# Side-chain substitutions in a minibinder against a BrnT family toxin

The target was a bacterial toxin of the BrnT family, and the binder was a helical miniprotein of 94 residues.

Target sequence: MDDIILAECIGFEWDDGNRIKNRIKHEVLHWECEQVFFNSPILIQQDVKHSQCETRYYILGQTDAGRKLFIVFTIRNQLVRVISARDMSKKERYAYEKA

Starting binder sequence: MVEVKRLLFQLHRAIRQFEGTREELERMLREFAREIIDAIRRLLRRGRITREDLEEVIRWLERMLGEVRGRYADVIREYLERLIEAAREFIRRL

The predicted pose of the binder on its target:
């Protein structure tokens, strides 16, 4: 599932807005977000509710330090663009650990 | 450069997610190294790669190198270092 969604990716797209926003609001650094995409296990699903104009996904995964993150992202021009990143909720951790 | 970056993205995932034998890892790394080098050579022949592009490739490989740990770290480090050196050689040819 994740292999299909990420198969054509060539990197990440960051701008000051989304990097700074996630850092301030949730204390998530951009390299922590990137680590999630390279570590295992991961769970990726389309966010059908918010995919009306541009397909959005969420990923559940871990940083190198084991921090469990929920990340909303889109793929644009083969680049992962993180929209938001935060620690997993209790429900999200439960789902991630059973997958 | 799209092809090279795609290969680097997949190499980065493969290294971090690898489960298997040393021999399987070596085969995987050898295949990635061959594909990456071949993709860069094609760009060089066509005049479609810059010094800055190769420096970006090197920075990404060095990032992977800094993350290397675990039971097969010696093998992974060796192949990443070979790729970095190959990219530096390509810069010298520009």
């Amino acid at each position: 599932m994740d292999d299909i969604i990420l198969a054509e990716c060539i990197g990440f797209e960051w701008d000051d807005g989304n990097r700074i926003k996630n850092r301030i609001k949730h204390e998530v650094l951009h390299w922590e977000c990137e680590q999630v995409f390279f570590n295992s296990p991961i769970l990726i699903q389309q966010d059908v509710k918010h995919s009306q104009c541009e397909t959005r996904y969420y990923i559940l995964g871990q940083t190198d330090a084991g921090r469990k993150l929920f990340i909303v992202f889109t793929i644009r021009n083969q680049l992962v663009r993180v929209i938001s990143a935060r620690d997993m909720s209790k429900k999200e951790r439960y789902a991630y650990e059973k997958a | 450069m799209v092809e090279v970056k795609r290969l680097l993205f997949q190499l980065h995932r493969a290294i971090r997610q690898f489960e298997g034998t040393r021999e399987e890892l070596e085969r995987m790394l050898r295949e990635f190294a061959r594909e990456i080098i071949d993709a860069i050579r094609r760009l060089l022949r066509r005049g479609r790669i810059t010094r800055e592009d190769l420096e970006e490739v090197i920075r990404w490989l060095e990032r992977m190198l800094g993350e290397v740990r675990g039971r097969y770290a010696d093998v992974i480090r060796e192949y990443l270092e070979r790729l970095i050196e190959a990219a530096r050689e390509f810069i010298r040819r520009l």

The site comprised the target's stretch from D3 to F12, the helix bearing E34 and F38, and nearby loop residues including N39, S40 and D64. The binder faced it with its first and third helices. Every structure and binding outcome described here was computed, not measured. Each design was made from, and compared with, the best one so far, called the template.

## 1. Q17->S

Binder Q17, in the first helix, rested against target S40. Carrying Q17->S, the predicted complex appeared about as stable as the template, which was retained. Serine only grazed S40, suggesting that this packing contributed little.

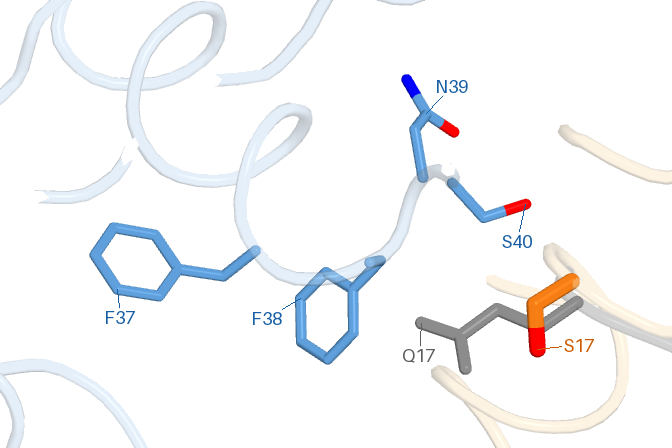
Q17->S near target F38, N39 and S40, with the old side chain gray, the new one orange and target residues blue. In every panel, a dashed line is a polar contact in that particular model; the text counts only contacts that most of the models share.

## 2. Q17->E and R69->S

The same glutamine became glutamate, while binder R69, a loop residue that brushed target D64, became serine. With both included, the binder was expected to fall far short of the template. E17 lay near target D3, and S69 made no lasting contact. Repulsion between the two acids was a plausible cause, although the loss of R69 may have contributed.

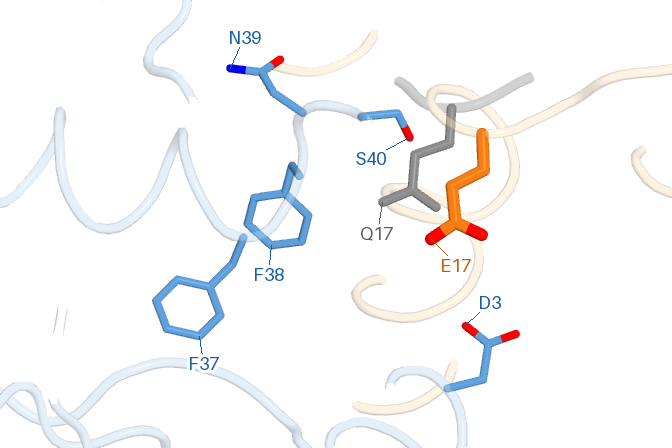
Q17->E among target D3 and F37 to S40.

## 3. R63->F

Binder R63, in the third helix, formed a salt bridge with target E34. Predicted affinity went down with R63->F. The phenylalanine found no steady partner on the target, so the substitution apparently gave up a charge pair for nothing in return.

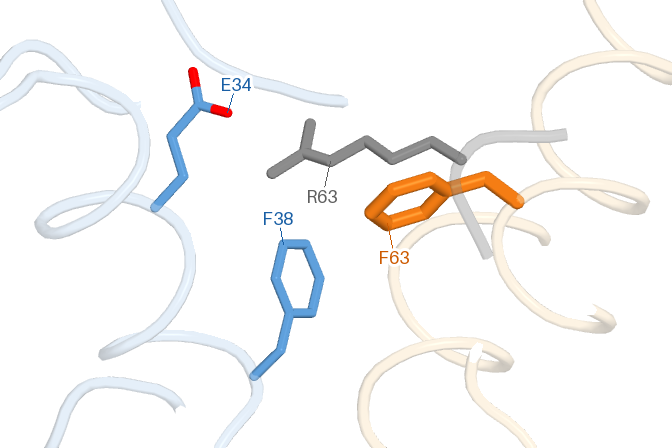
R63->F beside target E34 and F38.

## 4. K5->P and F9->W

In the binder's first helix, K5 lay against target I10, and F9 nestled among target C9, I10, G11, F12 and F38. Modelled binding deteriorated when they became proline and tryptophan.

P5 still touched I10. W9 kept the phenylalanine's partners, reached target L6 and V80, and hydrogen-bonded to the L6 backbone, which binder Q10 ceased to do. Binder R6 gained a salt bridge with target E8. Helix strain from proline or crowding by the larger ring could have outweighed these gains.

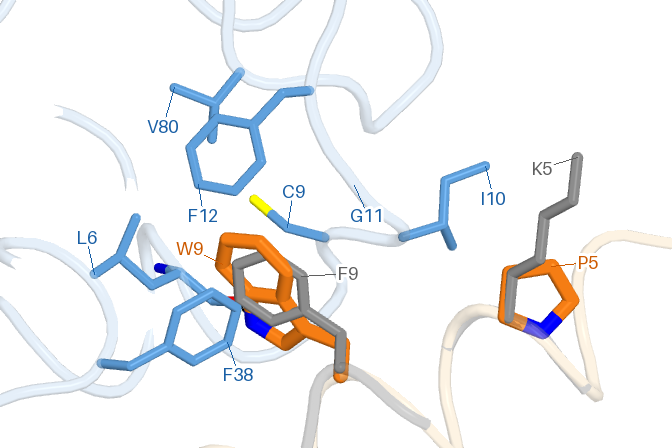
F9->W and K5->P with target L6, C9 to F12, F38 and V80.

## 5. H12->M

Binder H12, also in the first helix, packed against target F38. With H12->M, the computed complex appeared less stable than the template. Methionine still met F38, and binder W60 now leaned on it too. These contacts did not explain the decline, though histidine's flat ring may have suited its aromatic neighbour better.

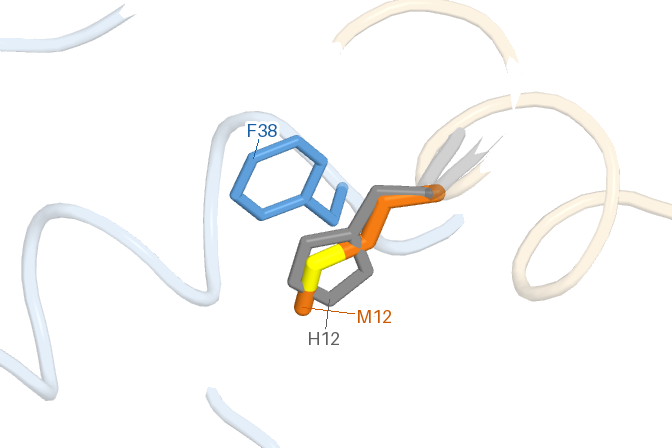
H12->M against target F38.

## 6. R6->G and F9->E

Binder R6, which lay against target E8, became glycine, and F9, in its largely nonpolar cradle, became glutamate. This design was predicted to underperform the template by a wide margin, and it could not be placed reliably on the target. Burying a charge is costly and glycine loosens helices, so either could have been responsible.

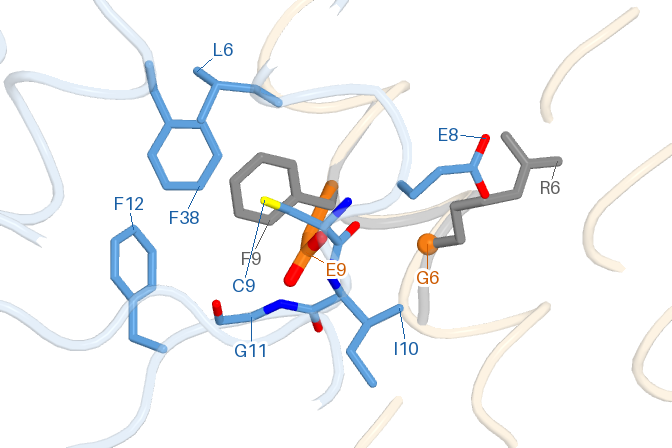
F9->E and R6->G, overlaid on the template's pose, near target L6, E8 to F12 and F38.

## 7. R16->Y and R63->Q

Binder R16, in the first helix, packed on target F38, hydrogen-bonded to N39 and formed a salt bridge with D64. It was replaced along with R63, the partner of target E34. Predicted affinity dropped sharply, and no trustworthy binding arrangement emerged. Removing both positive charges probably left the target's acids unpaired, although the effects could not be separated.

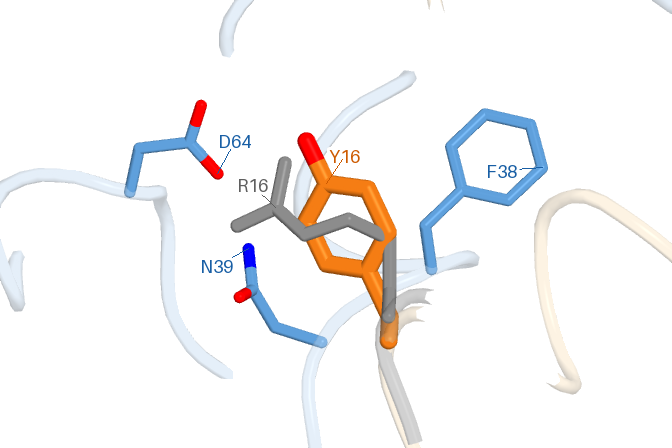
R16->Y beside target F38, N39 and D64.

## 8. R6->D and F9->M

Aspartate replaced binder R6 next to target E8, and methionine replaced the F9 ring between target I10 and F38. Computed binding deteriorated severely, leaving the binder's position uncertain. Aspartate might have repelled E8, while flexible methionine, though hydrophobic, might have filled the ring's space poorly.

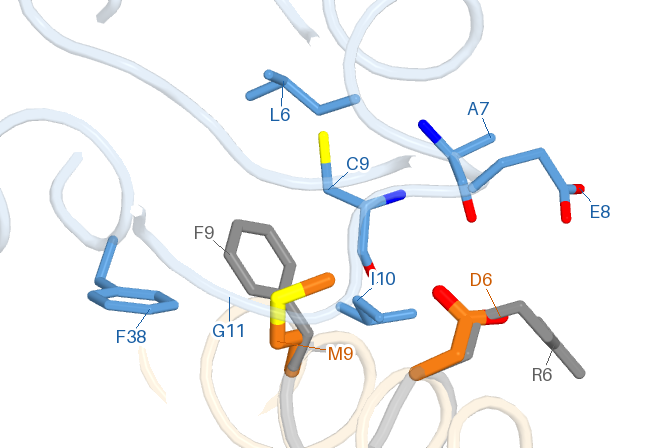
F9->M and R6->D, superimposed on the template's pose, near target L6 to G11 and F38.

## 9. F9->N and R69->Q

Binder F9, enclosed by target C9 to F12 and F38, became asparagine, and R69, at the fringe near target D64, became glutamine. The modelled complex appeared far less stable than the template and had no dependable geometry. Since R69 had scarcely touched the target, the small polar residue at position 9 was the likelier cause, though it was not tested alone.

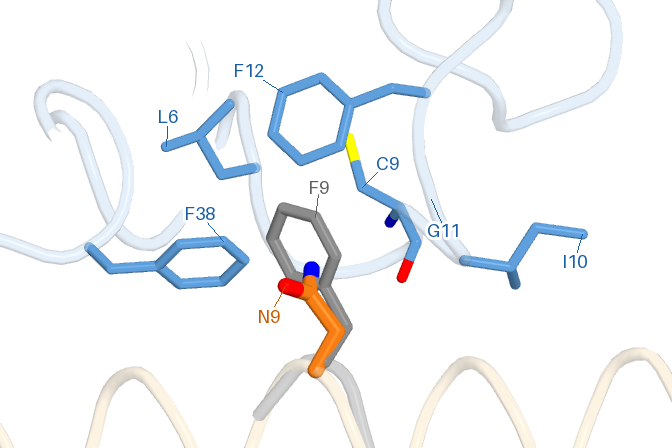
F9->N, placed on the template's pose, among target L6, C9 to F12 and F38.

## 10. V2->T

Binder V2, at the beginning of the first helix, made only glancing contact with target I10 and Q78. With V2->T, the binder was expected to track the template closely, and the substitution was not kept. The similarly shaped threonine skimmed the same residues, as might be expected at a peripheral position.

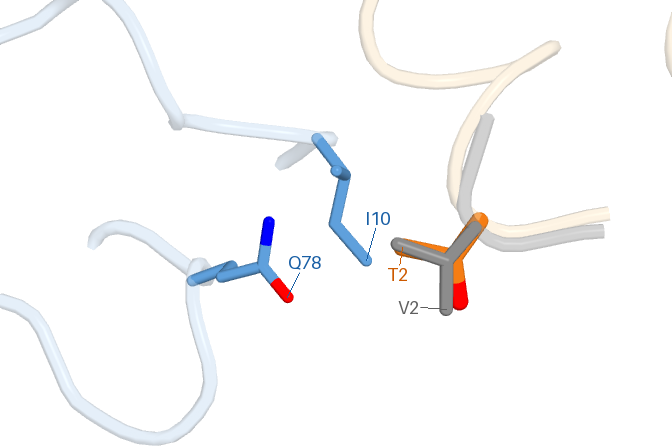
V2->T near target I10 and Q78.

## 11. K5->L and W60->R

Binder K5 packed against target I10, whereas W60, in the third helix, lightly touched target I10, G11 and F38. Predicted affinity rose with the two substitutions, and this design became the template.

L5 maintained the packing on I10, and R60 hydrogen-bonded to that residue's backbone. Leucine plausibly offered a better nonpolar match, while arginine's long side chain could deliver a donor to the target's main chain. Neither could be credited individually.

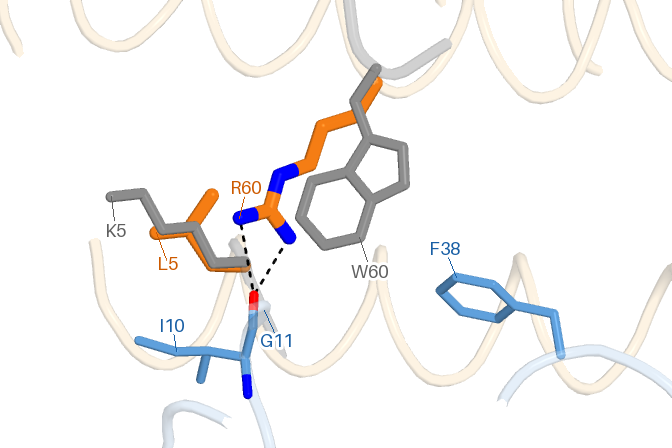
W60->R and K5->L around target I10, G11 and F38.

## 12. L5->W and H12->E

In the new template, binder L5 rested on target I10 and H12 on target F38. Modelled binding weakened greatly when both were replaced, so the template stood.

W5 and E12 retained those partners, but binder Q17 lost a hydrogen bond to the target's F38 backbone, and binder R63 lost its salt bridge with target E34. An acid against the aromatic ring may have unsettled this side of the interface.

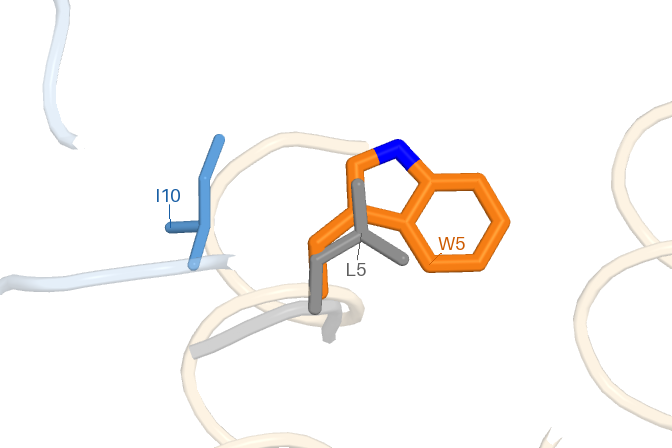
L5->W against target I10.

## 13. L5->W

Here only binder L5, the neighbour of target I10, was changed. Carrying L5->W, the predicted complex appeared less stable than the template. Tryptophan still packed on I10, so its bulk seemingly fitted less well than leucine. The decline was smaller than in design 12, implying that H12->E had added a penalty there.

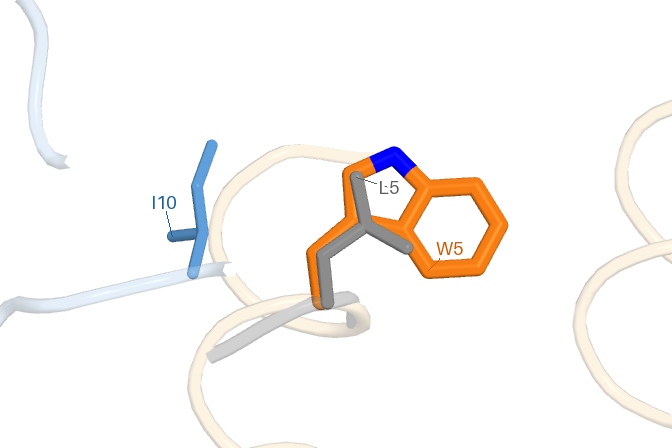
The single substitution L5->W beside target I10.

## 14. F9->W and Q10->I

Binder F9 occupied its niche by target F12 and F38, while Q10 packed on target A7 and hydrogen-bonded to the backbone of L6 and A7. With both substitutions, the binder was expected to underperform the template.

W9 again bonded to the L6 backbone and reached target V80, and binder R6 again paired with target E8. The new isoleucine, whose side chain cannot form hydrogen bonds, only brushed A7. Losing the glutamine's bonds was a plausible cost, but tryptophan, also present in design 4, may have shared the blame.

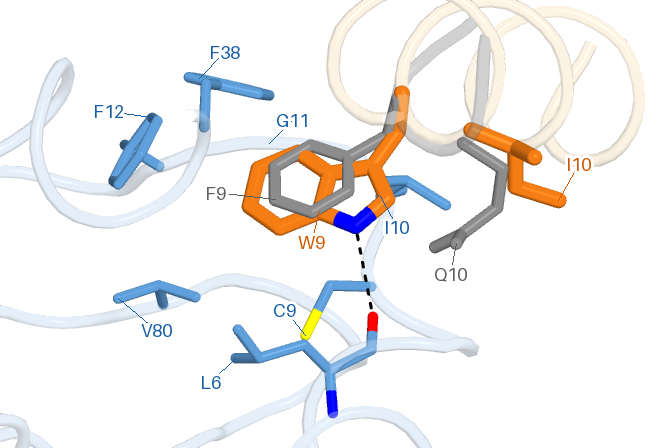
F9->W and Q10->I with target L6, C9 to F12, F38 and V80.

## 15. R16->K

Binder R16 linked target F38, N39 and D64 through packing, a hydrogen bond and a salt bridge, respectively. Predicted affinity went up with R16->K, making this design the template. Lysine preserved those interactions, while binder Q17 gained packing on target N39 and binder R63 on target E34. The slimmer cation may have let neighbouring side chains settle closer.

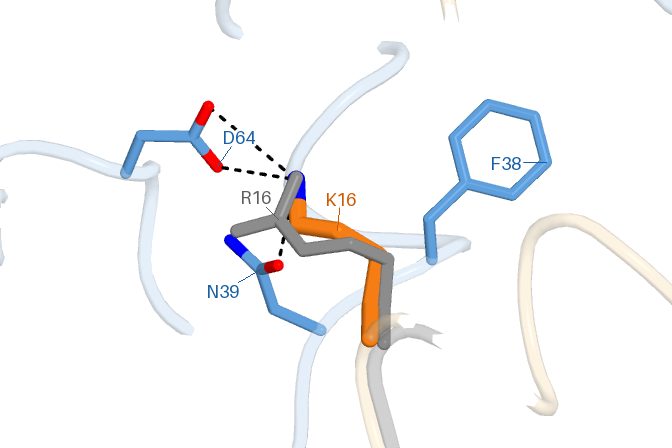
R16->K among target F38, N39 and D64.

## 16. R60->Y

Binder R60 hydrogen-bonded to the backbone of target I10. With tyrosine there, computed binding deteriorated markedly, and the template was retained.

Y60 lost that bond and only grazed target F38. Binder Q17 also lost its packing and backbone hydrogen bond with target N39, and binder R63 its packing on target E34. Like the original tryptophan, this ring engaged the target poorly, suggesting that the position called for a long, flexible donor.

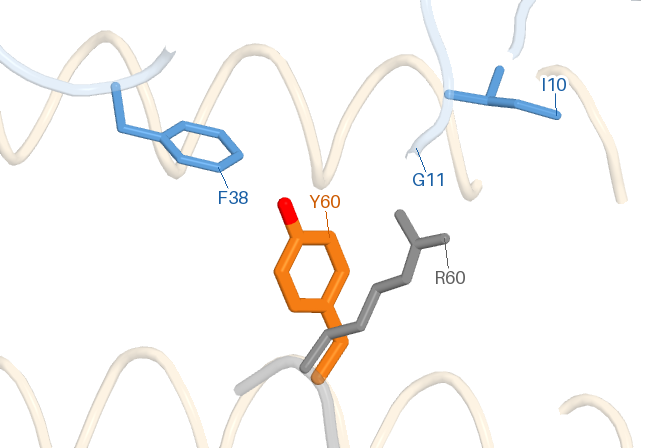
R60->Y near target I10, G11 and F38.

## The final design and the target's preferences

Design 15 was the best overall, carrying K5->L, R16->K and W60->R. Its interface was modelled with confidence, and it was predicted to bind far better than the starting design.

Final binder sequence: MVEVLRLLFQLHRAIKQFEGTREELERMLREFAREIIDAIRRLLRRGRITREDLEEVIRRLERMLGEVRGRYADVIREYLERLIEAAREFIRRL

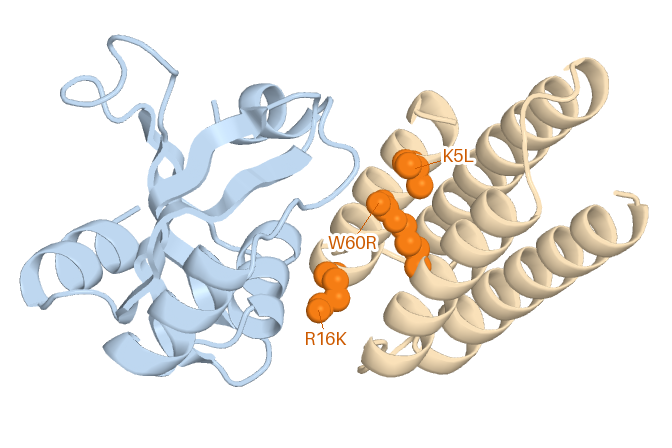
The final complex, with the target pale blue, the binder pale orange and the side chains that differ from the start as orange spheres.

The predictions favored a nonpolar centre built around target I10 and F38, with phenylalanine at binder position 9, a medium-sized aliphatic residue such as leucine at 5, and histidine at 12. Every design that replaced F9 fared worse, although each also carried another substitution.

Around this centre, they favored hydrogen-bond donors to the target's backbone: binder Q10 for target L6 and A7, and binder R60 for target I10. The target's acids were matched by binder cations, namely R13 (never varied) for D3, lysine in preference to arginine at 16 for D64, and R63 for E34. Binder positions 2 and 17 tolerated threonine and serine, respectively.

The predictions disfavored tryptophan at binder position 5, methionine at 12, tyrosine at 60 and phenylalanine at 63. On the less direct evidence of paired substitutions, they also argued against proline or glycine in the first helix and against acids at positions 6, 9, 12 and 17, which faced the target's own acids or its nonpolar centre.